User: How does a small helical protein hold on to a site that mixes exposed strand backbone, greasy side chains and polar groups? The target is a NUDIX domain-containing protein from the Terrabacteria group, and the design is a 69-residue minibinder.

Target sequence: MNSWDFCLGRSVYVADYIKEVREKVGSMPLVVSVAGCLILDDQNRVLLQHRTDNQYWSHPGGAVEVGESVEDTVRREVFEETGLRVIELQLFHIYSGDSQHYIYPNGDEVYFVNVIYICTNYEGTPAADELETKDVQFFDLESLPPMTSNNRTILEDFKKQGGIDE

Starting binder: GISPEEREEYEALIDPYELHIDAAALALRTGELDEREKVLVQQFGDFVAALEPDAQEVLLERLRAEAAQ

Here is the predicted structure of the unmutated complex.
Amino acid sequence: MNSWDFCLGRSVYVADYIKEVREKVGSMPLVVSVAGCLILDDQNRVLLQHRTDNQYWSHPGGAVEVGESVEDTVRREVFEETGLRVIELQLFHIYSGDSQHYIYPNGDEVYFVNVIYICTNYEGTPAADELETKDVQFFDLESLPPMTSNNRTILEDFKKQGGIDE
Amino acid sequence: GISPEEREEYEALIDPYELHIDAAALALRTGELDEREKVLVQQFGDFVAALEPDAQEVLLERLRAEAAQ
Repeated sequence: MNSWDFCLGRSVYVADYIKEVREKVGSMPLVVSVAGCLILDDQNRVLLQHRTDNQYWSHPGGAVEVGESVEDTVRREVFEETGLRVIELQLFHIYSGDSQHYIYPNGDEVYFVNVIYICTNYEGTPAADELETKDVQFFDLESLPPMTSNNRTILEDFKKQGGIDE
Repeated sequence: GISPEEREEYEALIDPYELHIDAAALALRTGELDEREKVLVQQFGDFVAALEPDAQEVLLERLRAEAAQ
């Protein structure tokens, strides 16, 4: 059982690009771009996904790949993880600095530039892929499930701004 | 109780996080951490919270042993 996804979800750690960089530079600190999405339904509930290997939930997201825009990253990761097709995105916030400082079990060190979008316009019905994701559900913002402190902070910030602003 | 087989599984889950455990033990012994150690201790909290109760118990036994040094 592996708890790697507590740092920003499983896709960030295993991205092919990041693995290739590490092979060339070792464990020196890296700045890594990641992007994610708060997907809201018409009841203002947020879509979270549950990995099969721990009890933590997270919003969809992952590492920006070479050649992708941050919006393309969000569309790709949301589709891969939930099956939803994003139609419109609104930039919510960019997190950076000390709060995005992570050290993986093997000693690899990163500072994320974490770009978070909001999406209320999408197509499809969410579904877990069953191999790495146990469940995908909408949660009431006042009844959030267990999640990492970083992910919880993002949702608390969203709540403080009154949810979906213009 | 935790069976020997279960303990071995929990130990395998915990073993990769030696850096985090060492930082947490240092925090308990001295209370003074550099910036890298502070990051490790913060992540340790998230790691502990993600574990099942029996795995948490095995982790805490290990932490206490490390901190007693």

Model: It has to cover the nonpolar patches while giving buried polar groups hydrogen-bond partners. At the start, the binder's third helix supplies most contacts, reaching from the target's strand at His101 to Ile103 across to its Tyr56 and Ser149. All structures and effects of swaps here are computed by a structure prediction model, not measured. Each mutant is built on the current lead, the best binder so far, and its swaps are kept only if it does better.

User: What happens with leucine 19 to alanine and aspartate 34 to threonine? Leu19, in the second helix, grazes target Tyr104, Pro105 and Gly107; Asp34 sits in a loop with no lasting contact.

Model: The modelled interface deteriorates, and the binder has no reliable placement. A shorter side chain at the rim or an altered loop could be responsible.

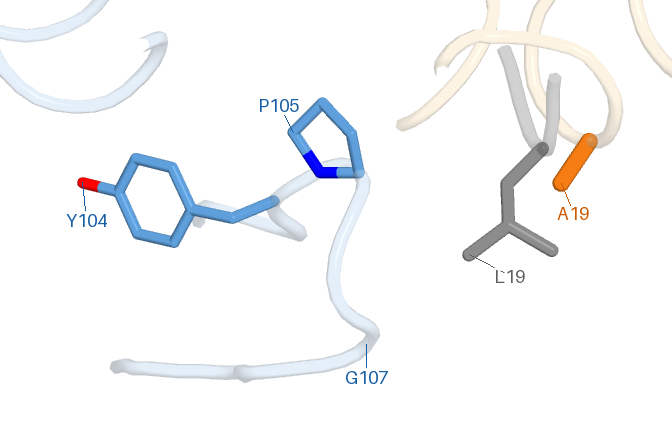
Leucine 19 to alanine near target Tyr104, Pro105 and Gly107, with the old side chain gray, the new one orange and target residues blue. Dashes in these pictures mark polar contacts in a single prediction; a bond that most other predictions lack is treated as absent in the text.

User: And tyrosine 17 to histidine with arginine 36 to lysine? Tyr17, in a loop, rests against target Pro105, and Arg36, in the third helix, against target Ile103.

Model: Predicted binding is sharply reduced, leaving the binder's position uncertain. Both swaps look conservative, but histidine offers proline a smaller, more polar ring, and lysine lacks arginine's broad, flat tip.

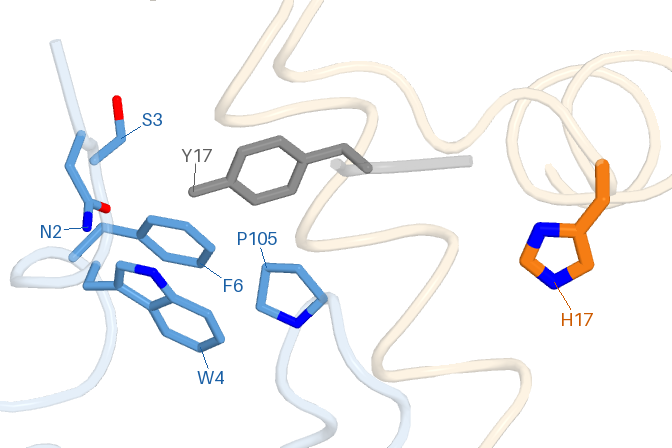
Tyrosine 17 to histidine, with target Trp4, Phe6 and Pro105.

User: What about alanine 12 to glutamate and glutamine 42 to lysine? Ala12, in the first helix, is clear of the target; Gln42, in the third, brushes target Ser149.

Model: The calculation favors this mutant, and it becomes the current lead. Lys42 hydrogen-bonds to target Asn150, while Glu12 makes no contact. Lysine's long reach and donor tip are the likelier explanation, though the swaps are not separated.

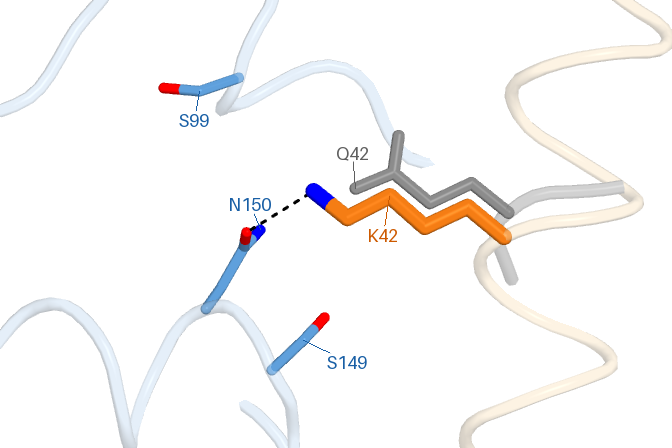
Glutamine 42 to lysine, beside target Ser149 and Asn150.

User: Take phenylalanine 47 to valine and glutamate 52 to aspartate. Phe47, in the third helix, has no consistent partner, and Glu52, in the following loop, skims target Gln55.

Model: Predicted binding is essentially unchanged, so the current lead stays. Val47 meets target Phe6, and Asp52 touches nothing. Binder Lys42 trades target Asn150 for the backbone of Asp98, so gains and losses may cancel.

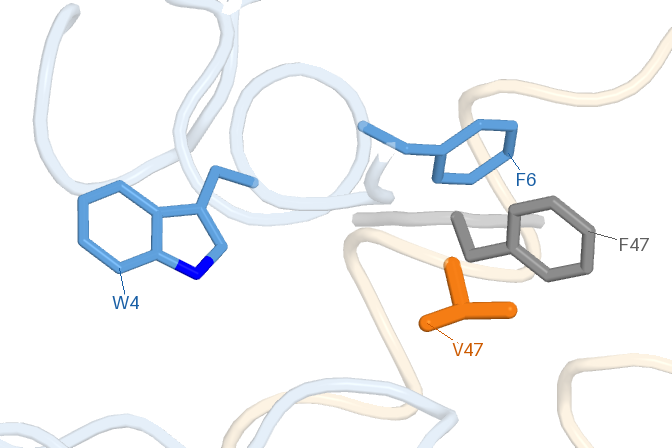
Phenylalanine 47 to valine, near target Trp4 and Phe6.

User: Suppose leucine 19 to alanine comes with histidine 20 to phenylalanine. Leu19 lightly touches target Tyr104 through Gly107, and neighboring His20 hydrogen-bonds to the backbone of target Ile103.

Model: The modelled interaction holds about level, and neither swap is kept. Ala19 just reaches target Pro105, while Phe20 gives up the hydrogen bond and lies against that proline. The ring contact may compensate, and Leu19 appears dispensable in this setting.

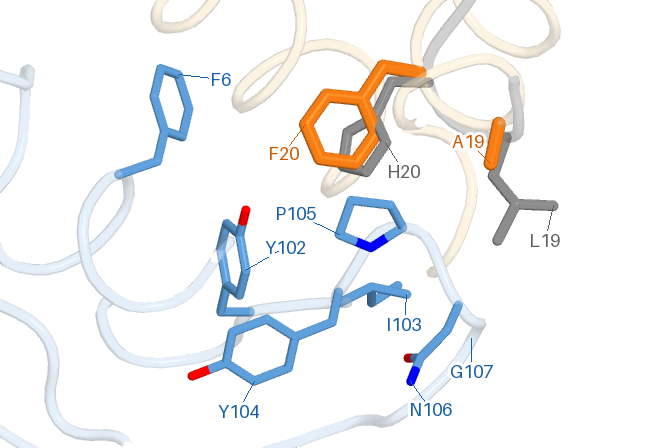
Histidine 20 to phenylalanine and leucine 19 to alanine, along target Ile103 to Gly107.

User: How do leucine 40 to methionine and valine 48 to arginine fare? Both are in the third helix, Leu40 against target Ile103 and Val48 out of contact.

Model: The modelled interface improves, making this the current lead. Met40 still covers Ile103, and Arg48 has no target partner. Binder Arg36 gains a hydrogen bond to the target's Gly107 backbone, and binder Val39 adds target Tyr102. Flexible methionine may let the helix settle better, but Arg48 could contribute indirectly.

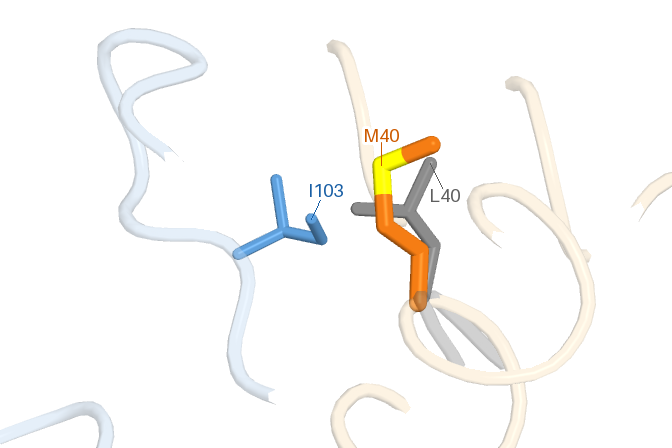
Leucine 40 to methionine, beside target Ile103.

User: What of leucine 13 to alanine and phenylalanine 47 to glutamate? Leu13, in the first helix, and Phe47 both now lean on target Phe6.

Model: This mutant is far less likely to bind, by the model, and has no trustworthy pose. Shrinking one nonpolar neighbor of Phe6 and charging the other probably spoils a greasy patch, or the binder's own packing.

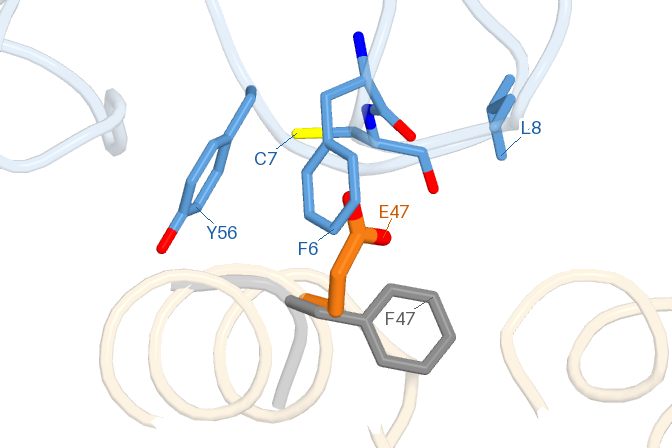
Phenylalanine 47 to glutamate, with target Phe6, Cys7 and Tyr56.

User: Consider glutamine 43 to glutamate with glutamate 52 to lysine. Gln43, in the third helix, lies against target Tyr102 and Ile103 and hydrogen-bonds to the latter's backbone; Glu52 grazes target Gln55.

Model: The calculation strongly disfavors the pair and cannot place the binder with confidence. Glutamate keeps glutamine's shape but loses its donor and brings a charge against the strand. That seems likelier to matter than the charge reversal at the rim.

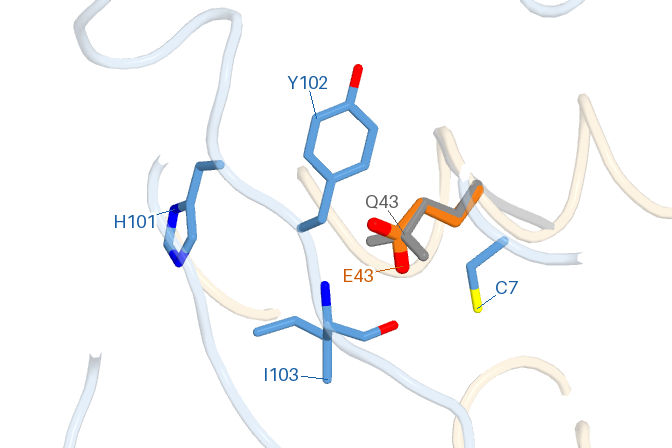
Glutamine 43 to glutamate, by target His101, Tyr102 and Ile103.

User: And phenylalanine 47 to tyrosine with glutamate 52 to phenylalanine? The old residues contact target Phe6 and, faintly, Gln55, respectively.

Model: The modelled interaction gets much weaker, with no dependable arrangement. Since valine is tolerated at 47, that spot may dislike polar groups, even a hydroxyl. An exposed ring at 52 could also be the problem.

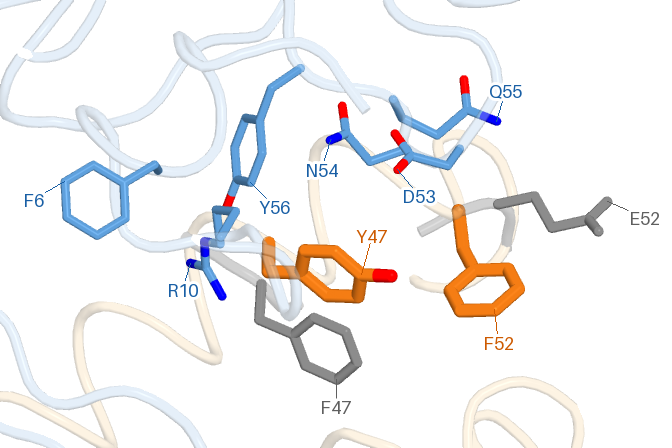
Phenylalanine 47 to tyrosine and glutamate 52 to phenylalanine, near target Phe6, Gln55 and Tyr56.

User: What about tyrosine 17 to leucine and valine 39 to asparagine? Tyr17 touches target Phe6 and Pro105, while Val39, in the third helix, covers target His101 to Ile103.

Model: Predicted binding is reduced. The binder shifts, with Leu17 meeting target Trp4 and Asn39 hydrogen-bonding to the target's Asp98 backbone. One new polar bond apparently cannot replace the nonpolar cover over the strand and proline.

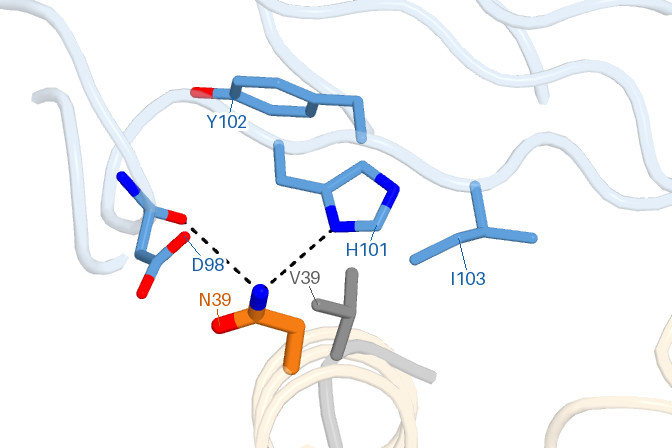
Valine 39 to asparagine, with target Asp98, His101, Tyr102 and Ile103.

User: Take lysine 42 to glutamate and alanine 67 to leucine. Lys42 hydrogen-bonds to target Asn150; Ala67, in the fourth helix, is away from the interface.

Model: The modelled interface deteriorates. Glu42 loses that bond and only brushes target Ser149, while Leu67 remains out of contact. This supports a preference for a long, positive donor at 42.

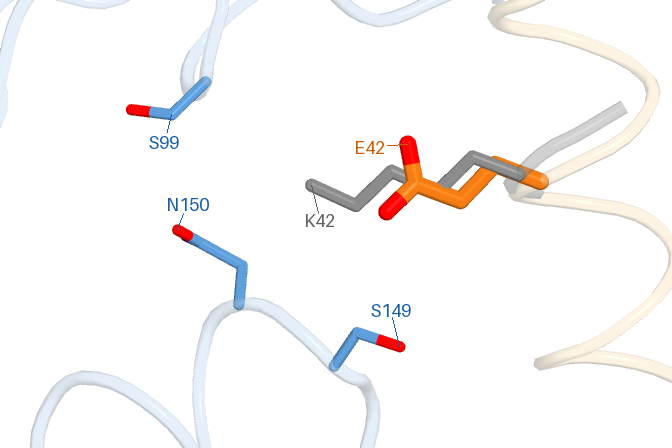
Lysine 42 to glutamate, near target Ser149 and Asn150.

User: How about aspartate 46 to methionine with glutamate 52 to serine? Asp46, in the third helix, touches target Tyr56 and Thr148 and hydrogen-bonds to both side chain and backbone of Ser149; its own backbone bonds to Tyr56. Glu52 skims target Gln55.

Model: Predicted binding falls steeply, and the pose is unresolved. Target Ser149 lies at a helix start, where exposed backbone NH groups typically welcome a short carboxylate. Methionine is a poor substitute, making it the main suspect.

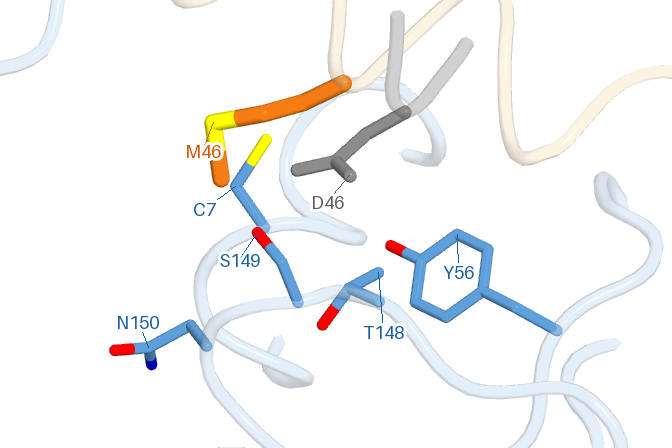
Aspartate 46 to methionine, among target Tyr56, Thr148 and Ser149.

User: What happens with proline 16 to arginine and alanine 50 to phenylalanine? Pro16, in a loop, grazes target Pro105; Ala50, in the third helix, sits against target Tyr56.

Model: The calculation disfavors this mutant. Arg16 still only grazes Pro105, whereas Phe50 spreads over target Gln55, Tyr56 and Pro146. The added contact does not explain the decline; the ring may crowd the site, or the loop may need proline's rigidity.

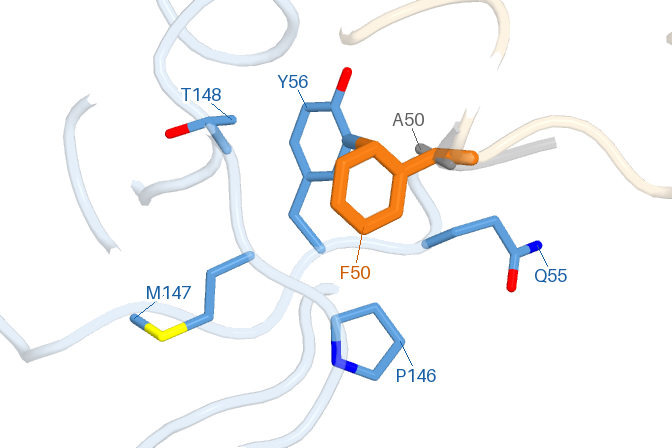
Alanine 50 to phenylalanine, with target Gln55, Tyr56 and Pro146.

User: And glutamate 18 to glutamine with histidine 20 to tyrosine? Both are in the second helix. Glu18 has no target partner, and His20 touches target Ile103 and hydrogen-bonds to its backbone.

Model: The modelled interaction gets stronger, and this mutant becomes the current lead. The binder shifts, with Tyr20 keeping the backbone bond while lying against target Tyr104 and Pro105. Tyrosine seems to combine histidine's hydrogen bonding with phenylalanine's ring contact. Gln18 touches nothing, though removing its charge may help too.

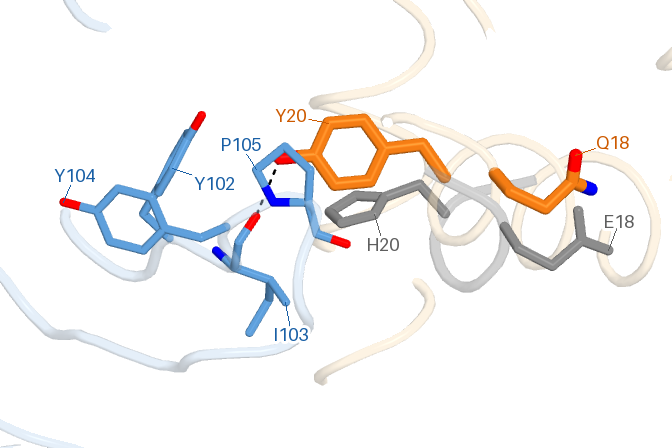
Histidine 20 to tyrosine and glutamate 18 to glutamine, with target Tyr102 to Pro105.

User: Consider leucine 13 to phenylalanine and arginine 36 to asparagine. Leu13 now just reaches target Gln55, while Arg36 lies over target Ile103 and forms a salt bridge with Glu109.

Model: The model finds this mutant much less likely to bind and settles on no clear pose. Asparagine is too short and uncharged to do arginine's two jobs. The earlier mutant containing Lys36 also suffers, so charge alone may not suffice, although both carry a second swap.

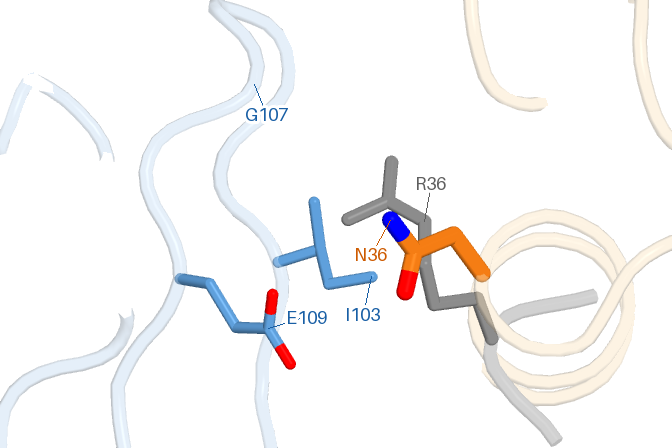
Arginine 36 to asparagine, near target Ile103, Gly107 and Glu109.

User: What of leucine 19 to tyrosine with glutamine 43 to phenylalanine? Leu19 skirts the target around Pro105; Gln43 touches target Tyr102 and bonds to the Ile103 backbone.

Model: The modelled interface deteriorates severely, and the binder's placement is doubtful. Phenylalanine is bulky and cannot supply the hydrogen bond, probably leaving the strand's edge unsatisfied. Tyr19 may add crowding.

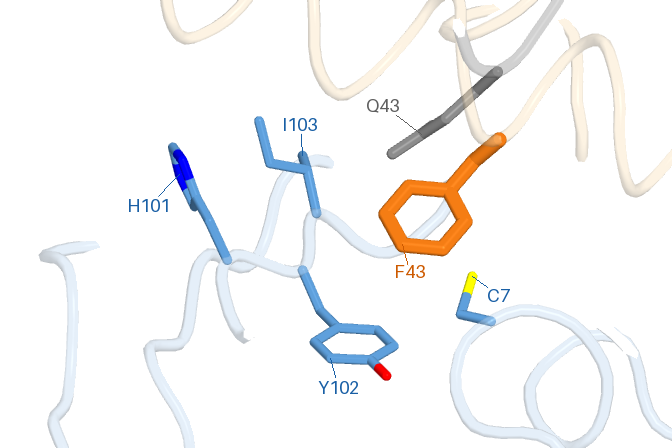
Glutamine 43 to phenylalanine, beside target His101, Tyr102 and Ile103.

User: Suppose glutamine 43 to phenylalanine is paired with lysine 42 to leucine. The old residues hydrogen-bond to the target's Ile103 backbone and Asn150, respectively.

Model: Predicted binding is greatly reduced, without a credible pose. Two adjacent polar side chains become greasy ones, presumably leaving both target groups without partners.

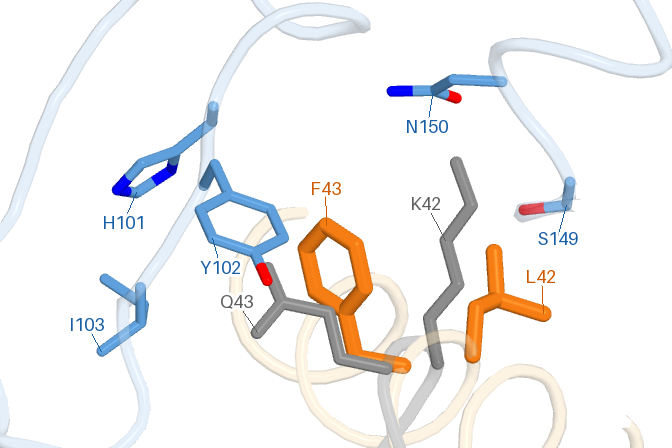
Glutamine 43 to phenylalanine and lysine 42 to leucine, with target Tyr102, Ile103 and Asn150.

User: How do aspartate 46 to tyrosine and alanine 49 to valine fare? Asp46 touches target Thr148 and bonds to Ser149's side chain and backbone; Ala49, a helical turn away, makes no contact.

Model: They are heavily disfavored by the calculation. The binder moves: Tyr46 still hydrogen-bonds to Ser149 but not to its backbone, and Val49's backbone bonds to target Gln55. Binder Lys42 loses target Asn150. The large ring probably displaces the helix from where aspartate holds it.

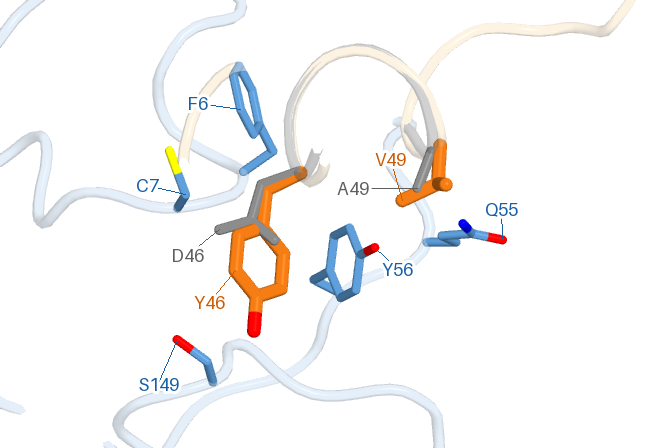
Aspartate 46 to tyrosine and alanine 49 to valine, near target Gln55, Tyr56 and Ser149.

User: And tyrosine 20 to leucine with glutamine 43 to phenylalanine? Both old residues bond to the target's Ile103 backbone; Tyr20 also covers target Tyr104 and Pro105, and Gln43 touches Tyr102.

Model: The modelled interaction weakens drastically, and no convincing pose emerges. Neither new side chain can bond to that backbone. Every mutant containing Phe43 does badly whatever its partner, which points to that swap and leaves Leu20's share unknown.

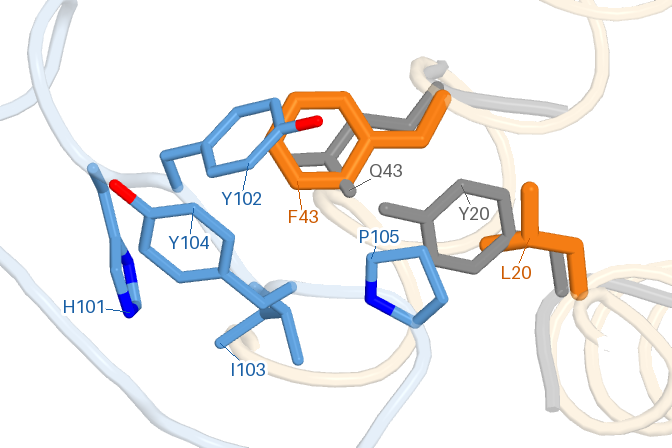
Glutamine 43 to phenylalanine and tyrosine 20 to leucine, along target His101 to Pro105.

User: Which design comes out best, and what does this target want?

Model: The best carries Glu12, Gln18, Tyr20, Met40, Lys42 and Arg48. Its interface is confidently modelled, and predicted binding is much improved over the start.

Final binder: GISPEEREEYEELIDPYQLYIDAAALALRTGELDEREKVMVKQFGDFRAALEPDAQEVLLERLRAEAAQ

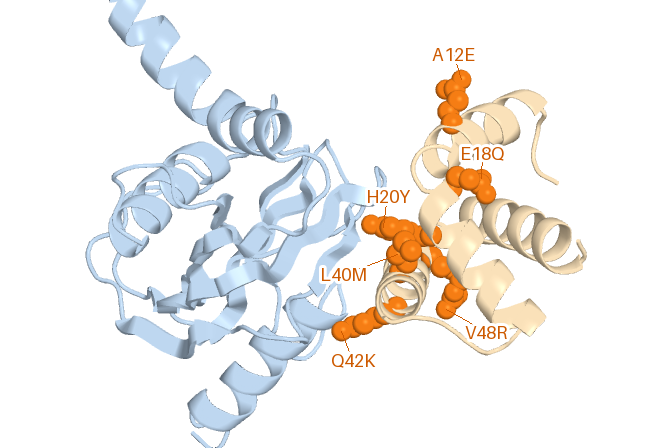
The whole final complex, with the target pale blue, the binder pale orange and side chains that differ from the start as orange spheres.

The predictions favor hydrogen-bonding side chains against the target's exposed backbone: binder Gln43 and Tyr20 at Ile103, and a short acid, Asp46, at Ser149. They favor nonpolar cover around these bonds, with binder Val39 and Met40 over target Ile103, and Tyr17 and Tyr20 against Pro105. At the flanks, long positive side chains suit the model, with binder Arg36 reaching target Glu109 and Lys42 reaching Asn150. Binder position 47 seems best kept nonpolar, and 50 small beside target Tyr56.

Because the swaps come in pairs, these assignments remain inferences. Still, the predictions argue against acids at binder positions 42, 43 and 47, against replacing Arg36, and most consistently against trading Gln43 or Asp46 for bulkier, less polar side chains.